# Side-chain substitutions in a nanobody directed at an LPS-assembly lipoprotein

The target was an LPS-assembly lipoprotein from Hyphomicrobiales: MSLPERGRLFRAFPRREFLVVAAALLLGGCTVRPLYMAEPTSPGGAPTGMAATLSSISVKPVTTRMAQEVRNQLVFLLNRGGAEPAQPAYYMTLVVSEAVQATATTQISNVANVPTADTLTLTGTYTLIDAKTNKPVLTGKRTVMSSFDVPQQEYAAIRAQANAQSRAARELAQFLQLAVAQDLAHHATK

The starting binder was a 123-residue nanobody: QVQLQESGGGLVQAGGSLRLSCTTSGLDFDDYYLSWFRQAPGEEREFVGAIYPKGDATDYADSVKGRFTISRDNAKNTFYLQMNSLKTEDTAVYYCAANDLSRGGYADEPDYWGQGTQVTVSS

Computed backbone of the complex, before any changes:
Amino acid sequence: MSLPERGRLFRAFPRREFLVVAAALLLGGCTVRPLYMAEPTSPGGAPTGMAATLSSISVKPVTTRMAQEVRNQLVFLLNRGGAEPAQPAYYMTLVVSEAVQATATTQISNVANVPTADTLTLTGTYTLIDAKTNKPVLTGKRTVMSSFDVPQQEYAAIRAQANAQSRAARELAQFLQLAVAQDLAHHATK
Amino acid sequence: QVQLQESGGGLVQAGGSLRLSCTTSGLDFDDYYLSWFRQAPGEEREFVGAIYPKGDATDYADSVKGRFTISRDNAKNTFYLQMNSLKTEDTAVYYCAANDLSRGGYADEPDYWGQGTQVTVSS
């Protein structure tokens, strides 16, 4: 039956060729796309798959205001806006460091000044801990940068930095969620 | 080349204290998750605790919480395990270890290991 099957593949659609294509799609979907597919949920129901795993993470308390801002954003993302888990499968230790550095100003001409700007660098270091065994499973870090203008008026400068901090915290939380999801996906296939 | 070397092991009576040191070369503490493990005879190597690059954040196994403290001295490229209220079940070979945080990965499979130092707690 090699000729009819080969002919069905190119000119007709025999059941064997359809089953092979369907099987390949299923295998490819299972192995290639778990991070790119939307996680299934029931309307008003509990999340399943990776969304359920991420919502099982309890982020440990942090000690600085910047770390608290990142933690709040991360908890929101992990739980998809819901409550933190009562019985977590994982704990996360999160350490956030912040650095602010003035951007160098270059004078191009005697009649023009370049505005002063700062760069905020925010680094989140994490360890995922199995709640049953209390053993660390995964660790890593992510870094984001956010530039902002430094206005001369004091209140405007305070607001500019606060806005940059909020943007950086949200971006870092998104990167941390993605990193944890990727780490957990790789851990499951180990 | 990264190297880690433990020191400070030895014999100590139950209830006593001991401080282990891990001297490092070829690594920047700001980039590493620095940890201690131990292995008793006939048992699997187990996590004891770890310290993060910045601040005083640490992770500890339940069996050692409140008794053991990890610290670091970046200027000396050394991190420490302060062991207090030692028990006979703390007897093991202690290893220091490091995970490259920029690379990431499994916390129980550090990128670098020390050679180990024996700690023996007598009753």

The site comprised target strands bearing T93, V95, T125 to T127 and P136 to R142, together with helical H187 and nearby K190. Numbering ran sequentially along each chain, without an antibody scheme. All structures and effects were model predictions, untested by experiment. Each mutant was made from, and compared with, the best design so far, termed the template.

1. The first mutant combined Y to H at position 33 with G to S at position 104. Y33, in CDR1, had rested against target T127 and T139, while G104, in CDR3, had grazed T139 and G140. Together the substitutions severely compromised predicted affinity, and the template was retained. No reliable binding geometry emerged, so contacts could not explain the loss or assign it to either change.

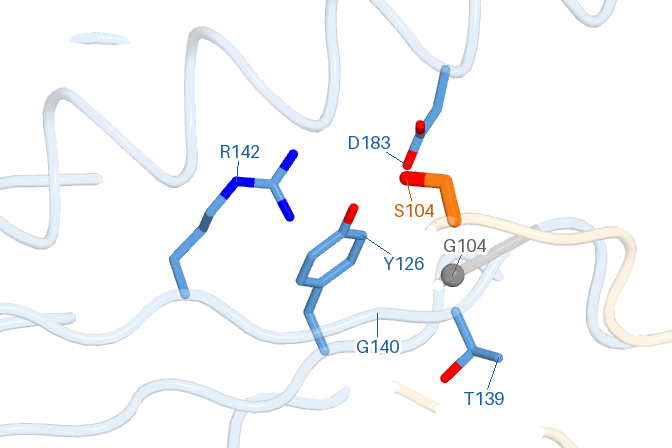
G to S at position 104, overlaid on the template pose, with the old side chain gray, the new one orange and target residues, including T139 and G140, blue. Dashes in these pictures mark polar contacts in a single prediction; a bond that most other predictions lack is treated as absent in the text.

2. A to S at position 107 altered a CDR3 residue that lay against target P136 to T139 and shared a backbone hydrogen bond with V137. The substitution greatly weakened modelled binding and was discarded. The mutant could not be placed with confidence, but a hydroxyl was probably costly to bury among largely nonpolar residues.

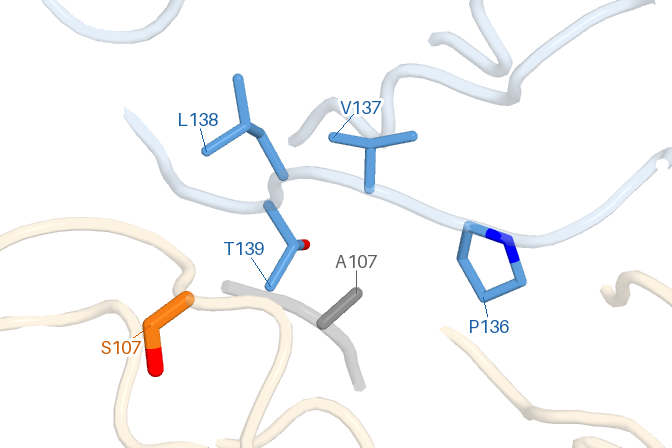
A to S at position 107, overlaid on the template pose beside target P136 to T139.

3. Y to W at position 52 accompanied S to A at position 102. Y52, in CDR2, had covered target T93, V95, T125 and T127, hydrogen bonding to the last; S102, in CDR3, had skimmed K141. In our computational screen, the pair was predicted to strengthen binding, and the mutant became the template. W52 lost the hydrogen bond but also reached target Y126, while A102 remained peripheral. Elsewhere, binder Y106 gained a hydrogen bond to the target H187 backbone, and binder K54 and D59 lost their contacts. The broader ring plausibly covered the strands better, although this mutant alone could not separate the substitutions.

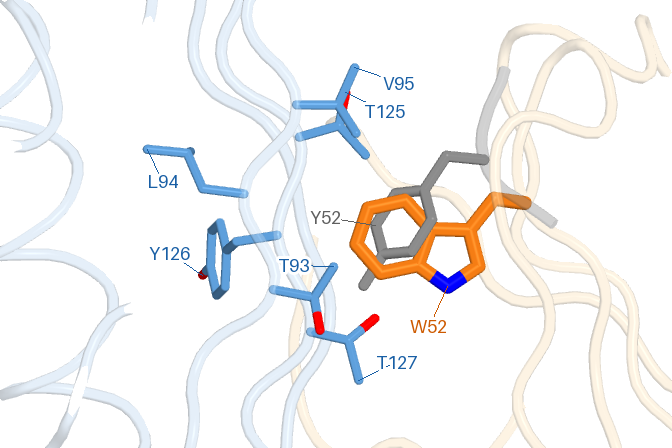
Y to W at position 52, with target T93, V95 and T125 to T127.

4. D to E at position 31 was paired with P to R at position 53. D31, in CDR1, had formed a salt bridge with target K141, and P53, in CDR2, had scarcely met T125. With both introduced, predicted affinity was essentially conserved, and the template stood. E31 preserved the bridge and R53 reached target V95, apparently without net benefit.

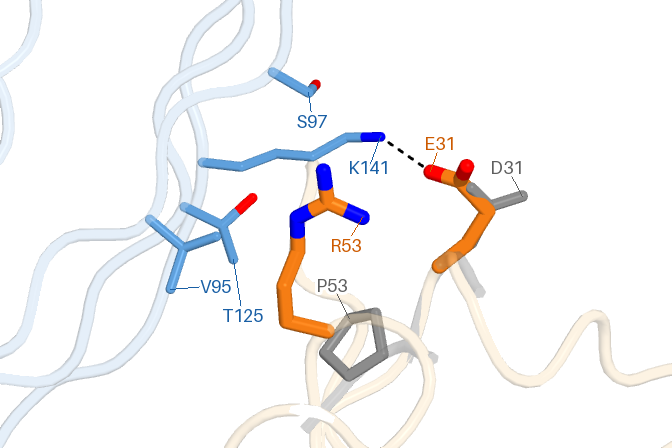
D to E at position 31 and P to R at position 53, with target V95, T125 and K141.

5. W to F at position 52 reduced the ring spanning target T93, V95 and T125 to T127. This change weakened computed binding, so W52 was kept. F52 touched the same residues, perhaps covering them less fully, and binder Y106 lost its hydrogen bond to the target H187 backbone amid other contact shifts.

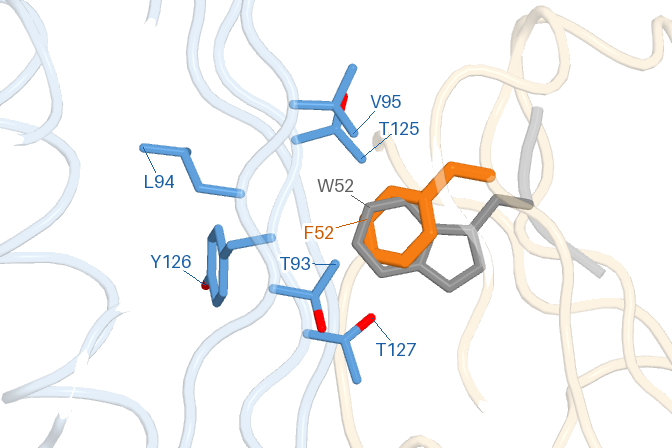
W to F at position 52, with target T93, V95 and T125 to T127.

6. Y to E at position 106 replaced a CDR3 residue that contacted target L138, H186, H187 and K190 and hydrogen bonded to the helix backbone. The screen predicted stronger binding, and E106 entered the template. The glutamate formed a hydrogen bond with target H187 and a salt bridge with K190, suggesting that complementary charge outweighed aromatic packing here.

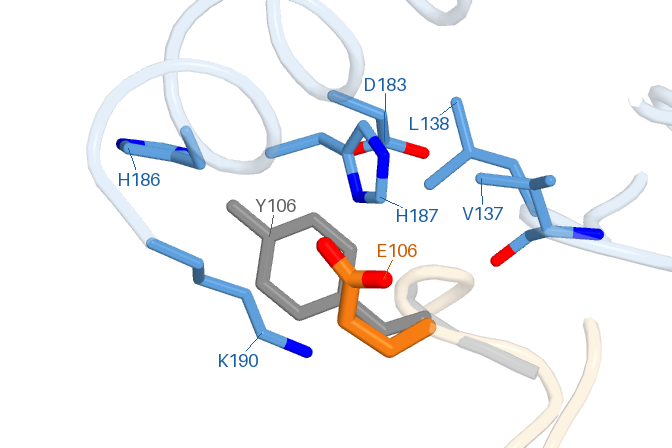
Y to E at position 106, with target L138, H186, H187 and K190.

7. L to V at position 101 shortened a CDR3 residue that lay across target T125 and T139 to K141, sharing a backbone hydrogen bond with K141. Introduced into the binder, it gave a much lower predicted affinity and was not kept. V101 touched only target K141 and lost the hydrogen bond, probably because its short, β-branched side chain could not span the strands.

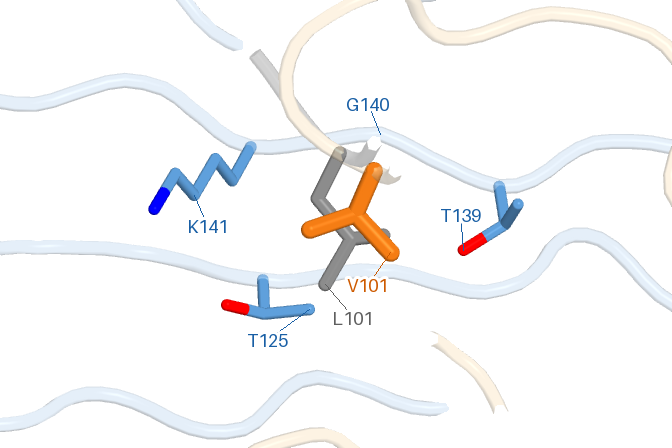
L to V at position 101, with target T125 and T139 to K141.

8. E to R at position 106 reversed the charge of the residue engaging target H187 and K190. The reversal weakened modelled binding, and E106 remained. R106 lost those interactions and put a positive charge near target K190, making repulsion a likely cause.

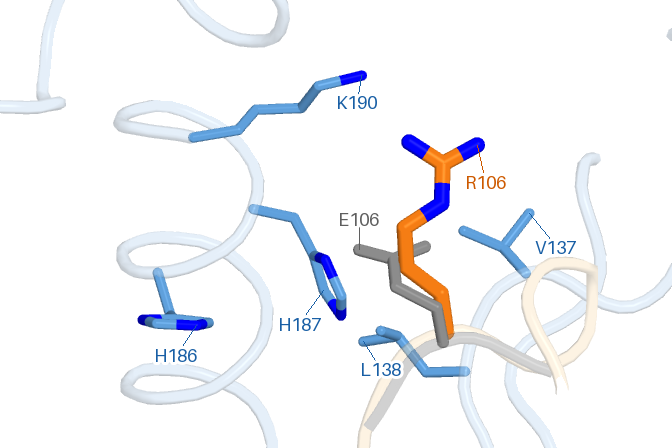
E to R at position 106, with target H187 and K190.

9. A to V at position 107 enlarged a side chain then touching target P136, V137 and L138. In the screen, this was predicted to strengthen binding, and the mutant became the template. V107 kept the backbone hydrogen bond to target V137 and extended to T139, while binder E106 gained contact with target L138. The added methyl groups probably filled this nonpolar patch more completely.

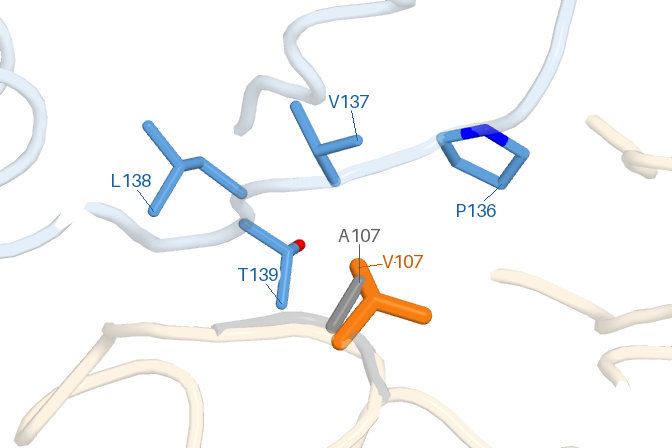
A to V at position 107, with target P136 to T139.

10. E to I at position 109 removed a CDR3 carboxylate paired with target K190. The resulting binder had about the same predicted affinity, and the template was unchanged. I109 made no persistent target contact. The lost salt bridge may have been redundant, since E106 and D108 of the template also paired with that lysine.

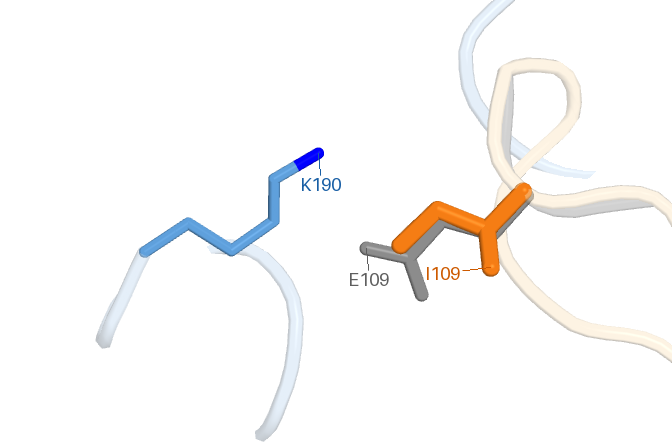
E to I at position 109, with target K190.

11. Y to K at position 33 was combined with W to H at position 52. Y33 had touched target T139, and W52 had covered T93, V95 and T125 to T127. The pair greatly weakened computed binding and was dropped. K33 still met target T139 and hydrogen bonded to T127, whereas H52 retained only T93 and V95. Reduced aromatic coverage was a plausible cause, though neither substitution was tested alone.

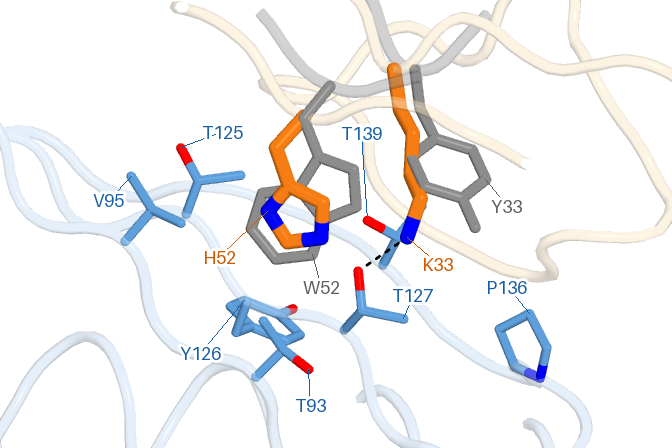
Y to K at position 33 and W to H at position 52, with target T93, V95, T127 and T139.

12. L to Y at position 101 placed a ring where leucine had contacted target T125 and T139 to K141. Our screen predicted far weaker binding, so L101 stayed. Y101 preserved those contacts and added hydrogen bonds to target T127 and the Y126 backbone. The contacts therefore did not explain the loss; crowding or the cost of burying a hydroxyl may have contributed.

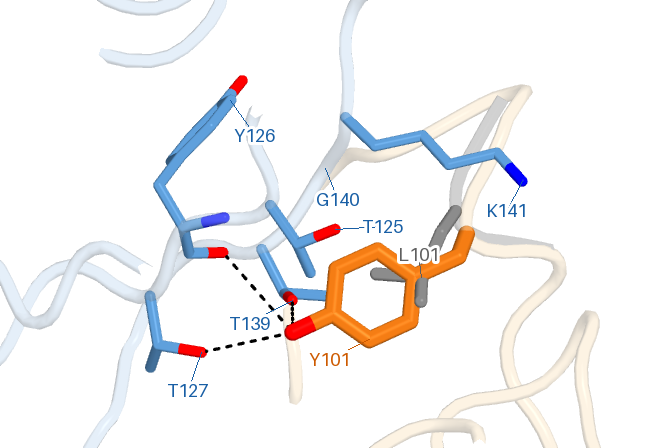
L to Y at position 101, with target T125 to T127 and T139 to K141.

13. N to F at position 99 accompanied L to R at position 101. N99, in CDR3, had only brushed target T139, while L101 had spanned T125 and T139 to K141. Introduced together, they sharply reduced predicted affinity, and neither was retained. F99 settled against target T139, which R101 no longer touched. A charge in the leucine's place was probably unfavorable, but an effect of F99 could not be excluded.

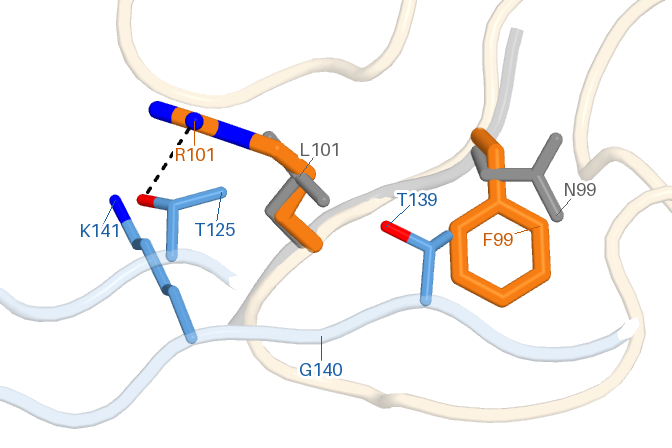
N to F at position 99 and L to R at position 101, with target T125 and T139 to K141.

14. A to K at position 102 lengthened a residue in marginal contact with target K141 and R142. It left modelled binding much as it was, and the template stood. K102 stayed equally marginal, which probably explained the tolerance, although the backbone of binder D30 gained a hydrogen bond to target K141.

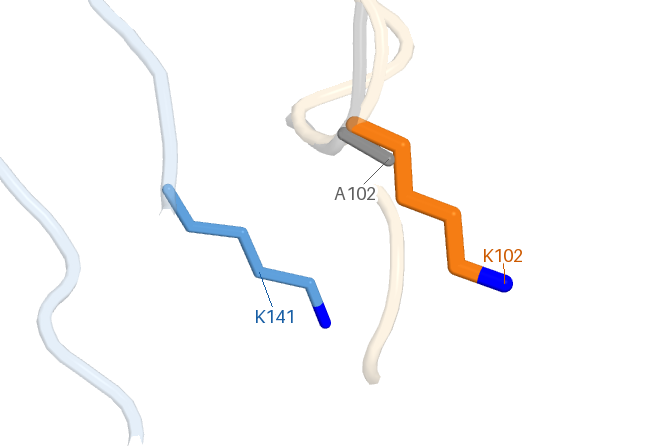
A to K at position 102, with target K141.

15. A to S at position 102 restored the original residue where alanine had skimmed target K141 and R142. The screen predicted essentially unchanged binding, and A102 was kept. S102 made the same glancing contacts, and its neutrality implied that W52 had supplied the gain in mutant 3.

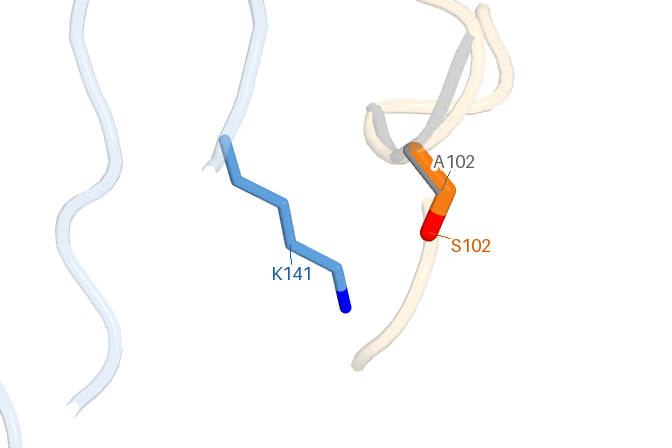
A to S at position 102, with target K141.

The best design overall was mutant 9: QVQLQESGGGLVQAGGSLRLSCTTSGLDFDDYYLSWFRQAPGEEREFVGAIWPKGDATDYADSVKGRFTISRDNAKNTFYLQMNSLKTEDTAVYYCAANDLARGGEVDEPDYWGQGTQVTVSS

It carried Y to W at position 52, S to A at position 102, Y to E at position 106 and A to V at position 107. Its interface was modelled with confidence, and its predicted binding far exceeded that of the starting nanobody.

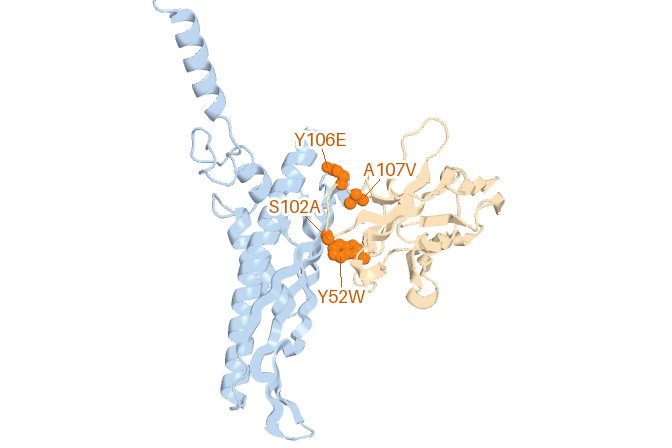
The final complex, with the target pale blue, the binder pale orange and substituted side chains as orange spheres.

Overall, the predictions favored an interface carried by four binder positions: a broad aromatic at 52 over the threonine-rich strands, leucine at 101, an acid at 106 facing target H187 and K190, and a compact nonpolar residue, preferably valine, at 107. These were supported by CDR3 backbone hydrogen bonds to target V137, T139 and K141, while binder positions 102 and 109 tolerated the changes tried. The models disfavored a smaller ring at 52, shorter or bulkier replacements at 101, a positive charge at 106 and a hydroxyl at 107.